User: I want to understand what makes a binder suit the C-terminal domain of a bacterial DNA polymerase III beta sliding clamp, the ring that holds the polymerase on DNA. The site mixes problems: a greasy surface around Leu119, Val121 and Met123, a strand whose backbone needs hydrogen-bonding partners, and charged neighbours, mostly lysines but also Glu87. Here are the sequences.

Target: MKENTRIIPKKYETQLILNRNEFLNKIKTASLFSGKTNEIKLKAVPSKKELEIFSQSPELGENKSSLPCKITGKEIKVSFNWKFLIEGLANIKSSEVNFEMNKEEGPSVLKPVGDATYLYVVMPIKAD
Starting binder, 76 residues: EKLFRFSRDGGNLQAAMRIVLEDGKYKIHLQAFAFDDDDDQWEFSVDIEFDADVDIEEIIDGFEAFVEQFADELDQ

Computed backbone of the complex, before any changes:
């Protein structure tokens, strides 16, 4: 039996490889427009090899940005609490992060590329 | 049913779990909270350890089930 000393989650519909600092900075910017719900919307667009980041509130307006990424899987749109994403990313020291997303109800996983000892699991926000 | 109620009221159940593998153990910090626009809310956090021979997918599945059960309880 093989002993496993690494955290290896095995389930996702869409996987992204992203620059950690760029992702964190864009989330921080989007957070300024999210209002009280802390919601930001992420859309992985495989045809463009980009992750789109969108936030809005009636009081503050909108923020839309994107960053390049390596995408495996389907186009997917999922909302998250930006506070959790910032916390998860703040604990990652690698230059790139792996972000694995599932359909809107399933957990998503954020982990450093090249470090199998850390994993951050975040539930999506169900949007109406 | 409870998730629809939170969504209609602007409230949300939100949850995350940090897992670190250290010294043959998964060290876990779990957080959950719900709130609405009126700041009526609760929050919960707990630190948990498992020996690292526990299947990580079972931990993640249990987290998802916990979040679903907790959302149901908040509607009461």
């Amino acid at each position: 039996m093989k002993e496993n000393t690494r955290i290896i989650p095995k389930k996702y519909e869409t996987q992204l490889i992203l620059n950690r600092n760029e992702f964190l900075n864009k989330i921080k910017t989007a957070s300024l427009f999210s209002g009280k719900t802390n919601e930001i919307k992420l859309k992985a667009v495989p045809s463009k090899k980009e992750l789109e980041i969108f936030s809005q509130s009636p009081e503050l307006g909108e923020n839309k940005s994107s960053l390049p990424c390596k995408i495996t899987g389907k186009e997917i749109k999922v909302s998250f609490n930006w506070k959790f994403l910032i916390e998860g990313l703040a604990n990652i020291k690698s230059s790139e992060v792996n972000f694995e997303m599932n359909k809107e109800e399933g957990p998503s996983v954020l982990k450093p590329v090249g470090d199998a000892t850390y994993l951050y699991v975040v539930m999506p926000i169900k949007a109406d | 049913e409870k998730l629809f109620r939170f969504s209609r009221d602007g409230g949300n159940l939100q949850a995350a779990m940090r897992i670190v593998l250290e010294d043959g153990k998964y060290k876990i910090h779990l957080q959950a909270f719900a709130f609405d626009d009126d700041d009526d809310q609760w929050e919960f956090s707990v630190d948990i350890e498992f020996d690292a021979d526990v299947d990580i997918e079972e931990i993640i599945d249990g987290f998802e089930a916990f979040v679903e059960q907790f959302a149901d309880e908040l509607d009461q």

How does the starting binder meet that site?

Advisor: Its first strand pairs with the target strand: the backbones of Ala15, Met17, Ile19 and Leu21 bond to those of Met123, Val121, Leu119 and Thr117. Its second helix lays Ile60 and Phe63 over Val121, with Glu57 near Lys10. Structures and binding outcomes here are all computed; plausible as they are, none has been measured. Each mutant is compared with the template, the best design so far.

User: Rank Gln14Phe + Ala15Glu + Ile19Gln + Glu64Lys against the template: which should bind more strongly?

Advisor: The template, by a wide predicted margin, so it stays. There, Gln14 hydrogen-bonds to Asn81 and the backbone of Thr37, Ile19 packs on Leu119, and Glu64 rests on Pro107. The mutant's pose is too uncertain to read new contacts. Polar Gln19 facing greasy Leu119 may be part of the trouble.

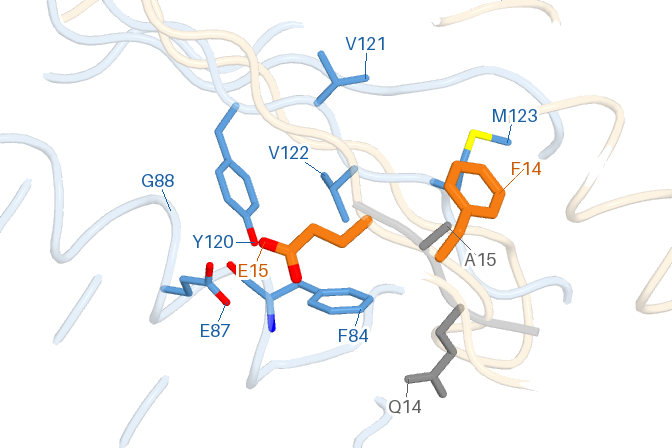
Gln14Phe and Ala15Glu laid onto the earlier pose, near target Phe84, Glu87 and Met123; old side chains are gray, new ones orange, target residues blue. These views use one predicted model apiece and draw its polar contacts as dashes; some don't hold up in repeat predictions, and the text doesn't count them.

User: How would Ala16Ile + Leu21Ser affect recognition of the target?

Advisor: Recognition is predicted to suffer badly, and the template is kept. Ala16 sits against Phe84, Tyr120 and Val122; Leu21 packs on Thr5, Arg6, Ile7 and Thr117. No reliable pose emerges for the mutant. Small, polar Ser21 probably cannot replace leucine's greasy contact, but the two replacements are not separated.

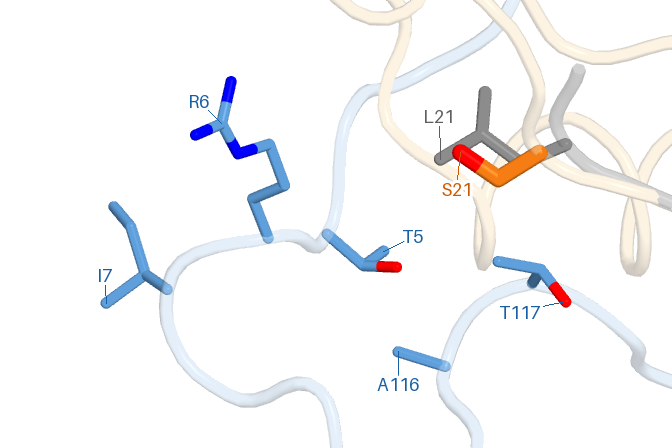
Leu21Ser beside target Thr5, Arg6, Ile7 and Thr117.

User: Does the Arg18Met + Ile60Met + Phe63Met mutant hold on more tightly?

Advisor: Seemingly not; its predicted grip loosens, and the template stands. Arg18 forms a salt bridge with Glu87 and packs on Tyr118 and Tyr120; Met18 keeps only the tyrosines. Met60 trades Pro107 and Val121 for Ile7, while Met63 loses Val121 and Met123. The lost charge pairing may contribute, though the whole pose also shifts.

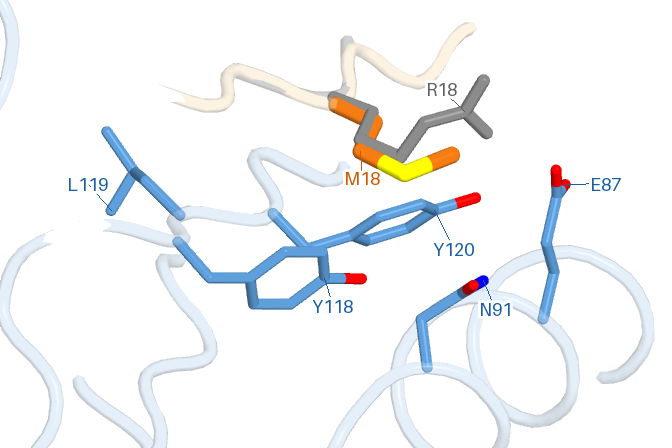
Arg18Met beside target Glu87, Tyr118 and Tyr120.

User: For Gly10Lys + Ala16Asn + Phe35Val + Ile60Pro, which way does binding move?

Advisor: Downward, by prediction, so the template is unchanged. Lys10 merely brushes Lys126, Asn16 loses Phe84, and Val35 loses Thr37. Pro60 keeps Val121 but swaps Pro107 for Leu119. The pose moves, and Gln14 gives up its bond to Thr37's backbone. Proline generally sits poorly within a helix, which may matter here.

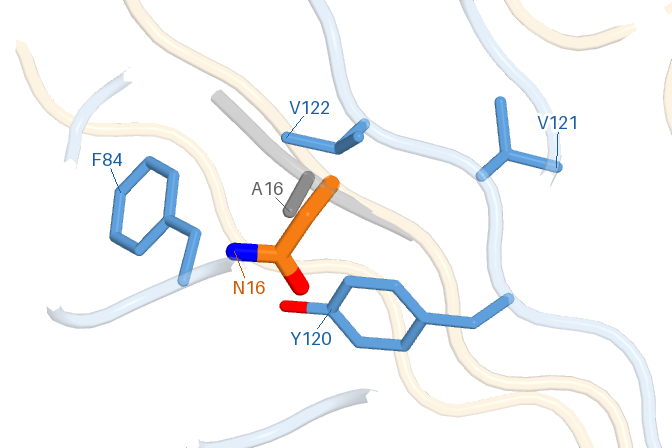
Ala16Asn beside target Phe84, Tyr120 and Val122.

User: Does Phe4Tyr + Ile19Phe + Phe33Ile + Glu57Lys weaken binding?

Advisor: Yes, severely, according to the predictions; the template remains. Phe4 had no steady contact, Ile19 packs on Leu119, Phe33 on Phe84, and Glu57 meets Lys10. The mutant's pose cannot be trusted. Lys57 would bring positive charge towards Lys10, a plausible handicap, but not one this combination can isolate.

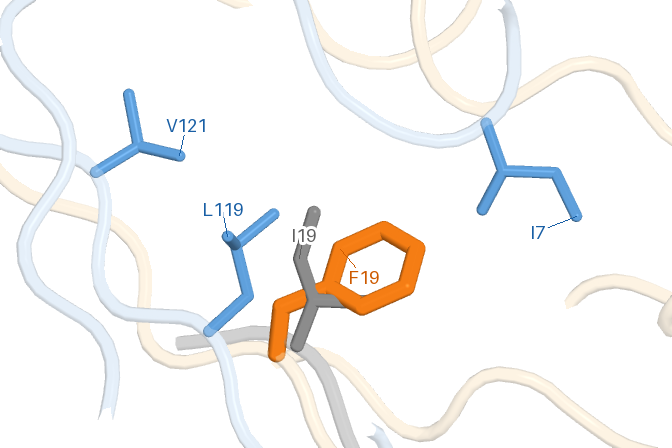
Ile19Phe beside target Ile7, Leu119 and Val121.

User: Is binding better after Gly10Tyr + Val20Met + Gln31Asp + Phe35Trp, or not?

Advisor: Not; it is predicted to be much worse, and the template holds. Gly10 touches nothing steadily, Val20 packs on Tyr118, Gln31 packs on Phe84 and hydrogen-bonds to Glu87, and Phe35 packs on Thr37. With no dependable pose for the mutant, the contacts cannot say which replacement does the harm.

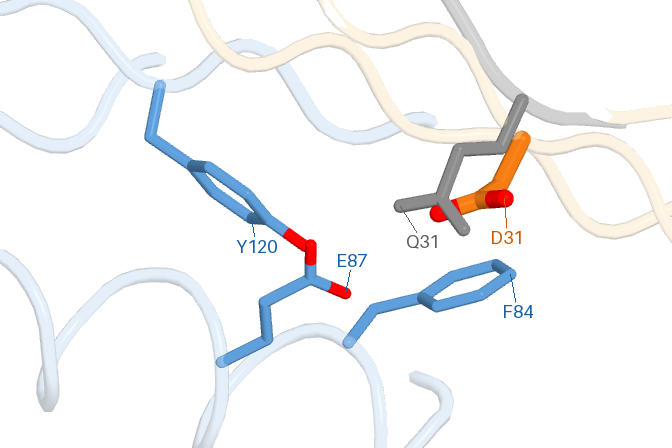
Gln31Asp beside target Phe84, Glu87 and Tyr120.

User: Rank Asn12Val + Phe33Leu against the template: which binds more strongly?

Advisor: The mutant, by prediction, so Val12 and Leu33 join the template. The contacts hardly explain it: residue 12 still only grazes Ile125, residue 33 still packs on Phe84, and Leu21 even loses Arg6. Perhaps the smaller Leu33 fits more easily against Phe84.

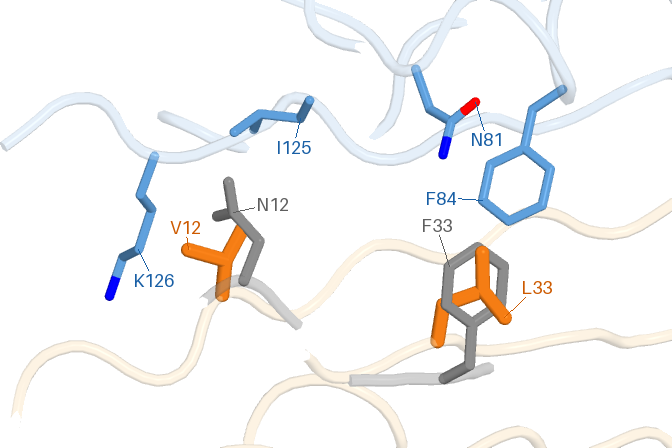
Asn12Val and Phe33Leu near target Asn81, Phe84 and Ile125.

User: On that new template, how would Gln14Ser + Val20Ile + Leu33Glu affect recognition?

Advisor: Recognition is predicted to improve, and all three replacements are carried forward. Ser14 keeps its hydrogen bond to Asn81 but drops the one to Thr37's backbone. Ile20 still packs on Tyr118. Glu33 keeps Phe84 and adds a hydrogen bond to Asn81 and a salt bridge with Lys83. That new charge pairing is a likely contributor.

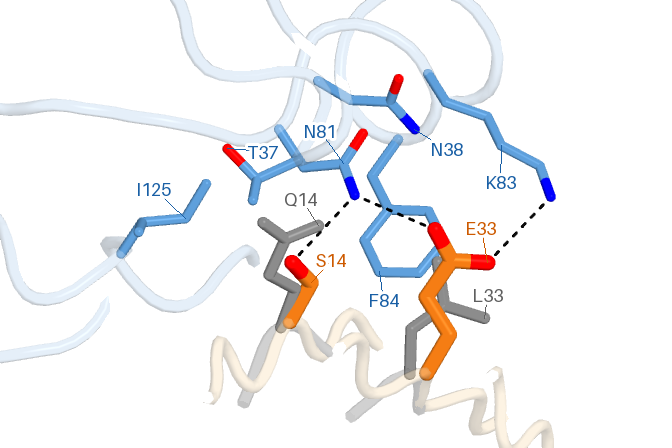
Gln14Ser and Leu33Glu near target Thr37, Asn81, Lys83 and Phe84.

User: Does the Met17Val + Gln31Glu mutant hold on more tightly?

Advisor: Seemingly not; its grip is predicted to loosen, and the template stays. Val17 keeps both the backbone pairing with Val121 and the packing on it. Glu31 still packs on Phe84, but exchanges a hydrogen bond to Glu87 for a like charge nearby. Either replacement could be responsible; the contacts do not decide.

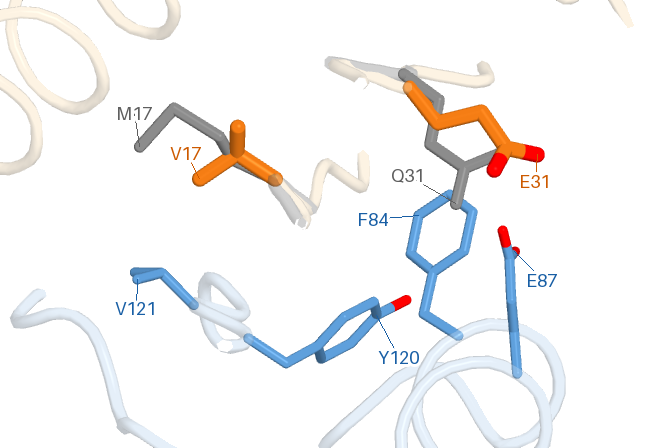
Met17Val and Gln31Glu near target Phe84, Glu87 and Val121.

User: For Leu3Tyr + Phe35Leu, which way does binding move?

Advisor: Neither way: the predictions put it level with the template, which is retained. Residue 3 has no steady contact before or after. Phe35 now only grazes Lys36, Thr37 and Asn38, and Leu35 grazes Lys36 alone. With so little contact at stake, a small effect is unsurprising.

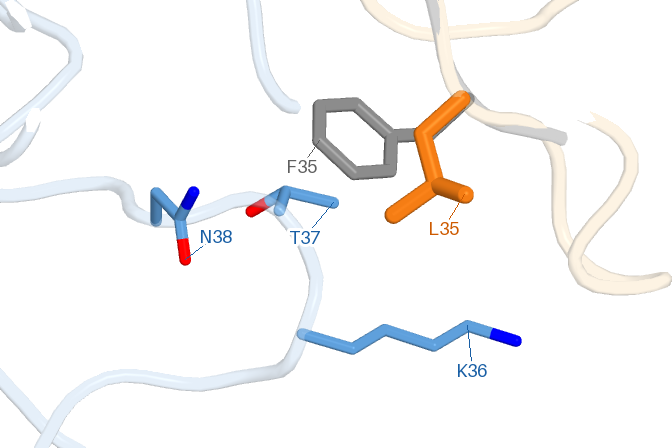
Phe35Leu beside target Lys36, Thr37 and Asn38.

User: Does Ser14Glu + Glu43Asn weaken binding?

Advisor: Yes, by a large predicted margin; the template is kept. Glu14 still bonds to Asn81 and packs on Phe84, even adding Ile125. Asn43 loses a faint touch on Lys83, and Val12 loses Thr37 and Ile125. Glu14's bulk may disturb its neighbours, but the listed contacts do not fully account for so large a drop.

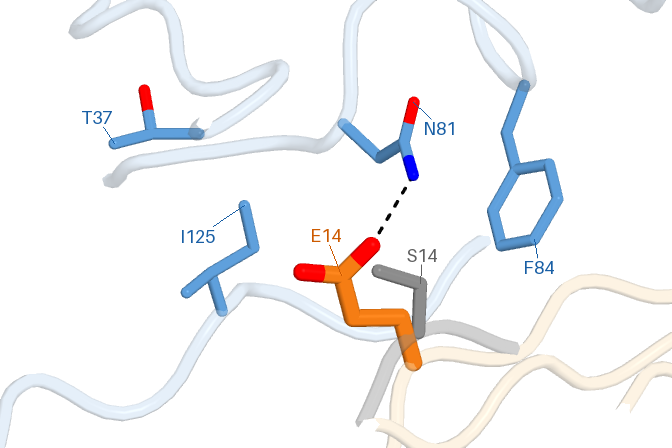
Ser14Glu beside target Thr37, Asn81, Phe84 and Ile125.

User: Is binding better after Ala16Val + Ala32Val + Ala52Asp + Glu57Trp, or not?

Advisor: Not; much worse, by prediction, so the template stands. Val16 keeps its contacts with Phe84, Tyr120 and Val122, and Val32 loses only a graze of Phe84. Ala52's backbone bond to Asn4 disappears. Trp57 moves from Lys10 to Ile8, giving up a charge suited to lysine, which may be one cause among several.

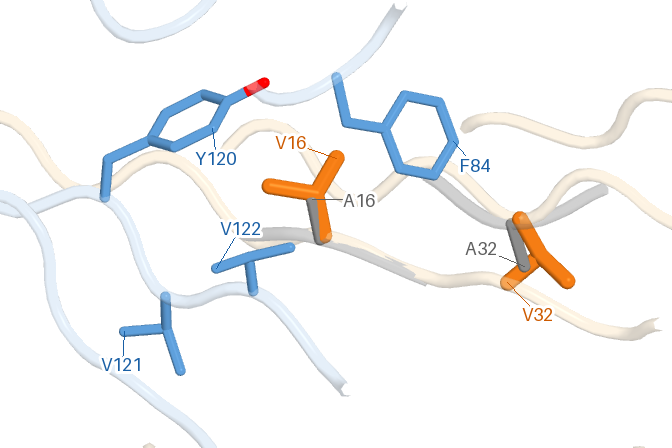
Ala16Val and Ala32Val near target Phe84, Tyr120 and Val122.

User: Rank Arg8Pro + Met17Val + Ala52Gly + Ile60Val against the template: which binds more strongly?

Advisor: The template, by prediction, and it stays. Residue 8 has no steady contact either way, and Val17 again keeps its contacts with Val121. Gly52 loses the backbone bond to Asn4. Ile60 packs on Val121, whereas Val60 only skims it and Pro107; the shorter side chain probably fills less of the greasy surface.

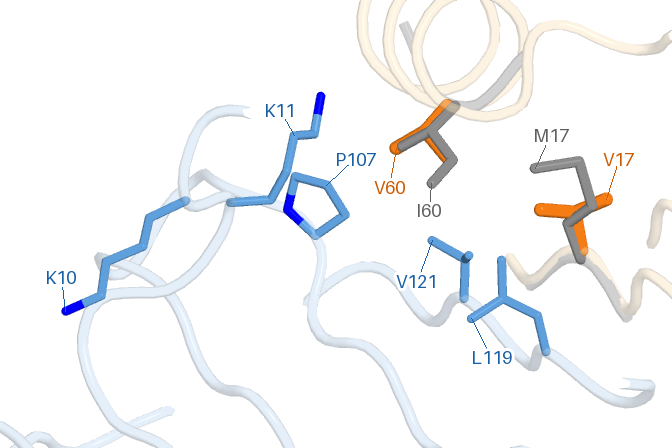
Met17Val and Ile60Val near target Pro107, Leu119 and Val121.

User: How would Gln31Gly + Glu57Asn + Ile60Tyr + Phe63Trp affect recognition?

Advisor: Recognition is predicted to suffer greatly; the template is unchanged. Gly31 hardly reaches Phe84 and loses Glu87, Asn57 loses Lys10, and Tyr60 gives up Val121 for a light touch on Pro107. Trp63 keeps Val121 and Met123. Shedding so much side-chain contact plausibly hurts, though no single replacement can be blamed.

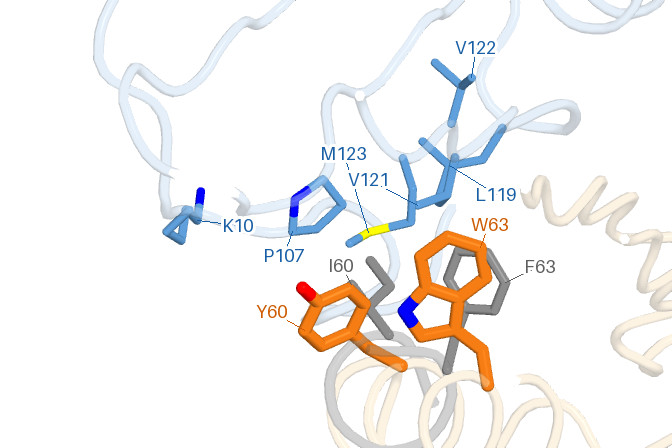
Ile60Tyr and Phe63Trp near target Pro107, Val121 and Met123.

User: Does the Phe4Asp + Ser7Val + Asp9Lys + Gln31Glu mutant hold on more tightly?

Advisor: Seemingly yes, by prediction, so all four replacements enter the template. Asp4 gains a salt bridge with Lys126, and Val7 packs on Lys126 and Asp128, where neither position had steady contact. Lys9 still has none. Glu31 again sits near Glu87, an apparent cost that the new contacts may outweigh.

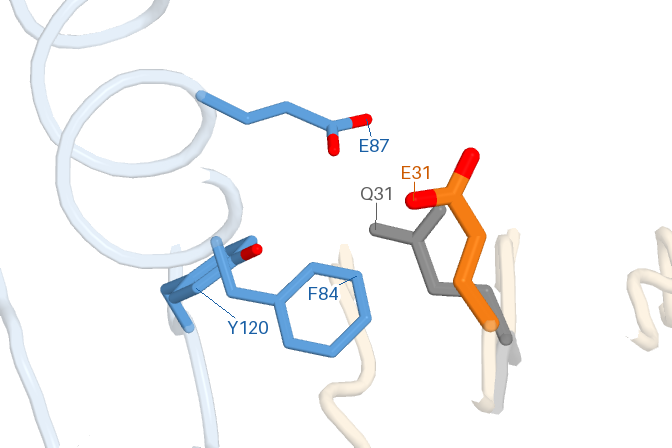
Gln31Glu beside target Phe84, Glu87 and Tyr120.

User: For Arg5Phe + Met17Val, which way does binding move?

Advisor: Downward, by prediction, leaving the template as it was. Residue 5 has no steady contact before or after, and Val17 keeps Met17's contacts with Val121. The contacts therefore offer no explanation.

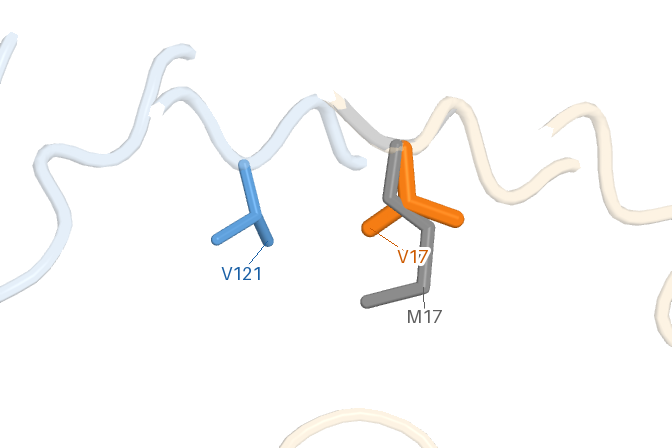
Met17Val beside target Val121.

User: Which design is best overall, and what does this target want from a binder?

Advisor: The best is the template carrying the replacements at positions 4, 7, 9, 12, 14, 20, 31 and 33, predicted to bind far more strongly than the starting design.

Final binder: EKLDRFVRKGGVLSAAMRIILEDGKYKIHLEAEAFDDDDDQWEFSVDIEFDADVDIEEIIDGFEAFVEQFADELDQ

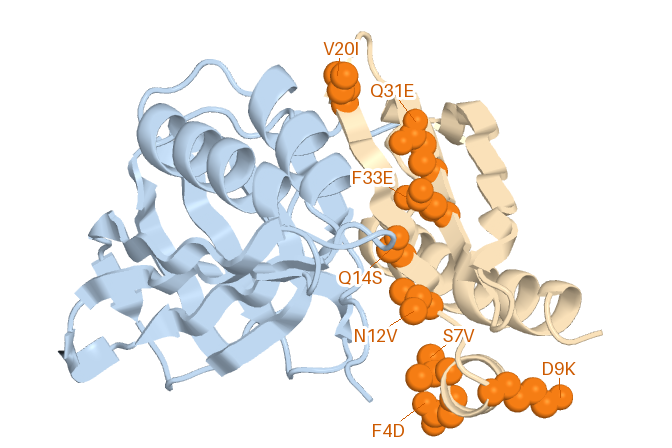
The whole final complex, with target pale blue, binder pale orange and side chains changed from the start as orange spheres.

The predictions favor keeping the first strand paired along target residues 117 to 123, with greasy Ile19 and Leu21 and small Ala16. Met17 also looks worth keeping: valine there accompanies a loss three times, always with other replacements. On the second helix, Ile60 and Phe63 suit Val121; every replacement tried at either position sits in a weaker mutant.

Around that core, acids suit the lysines: Asp4 for Lys126, and Glu57 near Lys10. Glu33 joins the design with a salt bridge to Lys83, though the final pose shows only its bond to Asn81. Position 14 favors small, polar serine over phenylalanine or glutamate. Arg18 still packs on Tyr118 and Tyr120, but its salt bridge with Glu87 is absent from the final pose.

Avoid polar side chains at 19 and 21, proline or a shortened side chain at 60, and loss of Glu57. Position 31 stays uncertain: glutamate appears in both a weaker and a stronger mutant, while aspartate and glycine appear only in much weaker ones. Most replacements came in groups, so these are leanings rather than rules.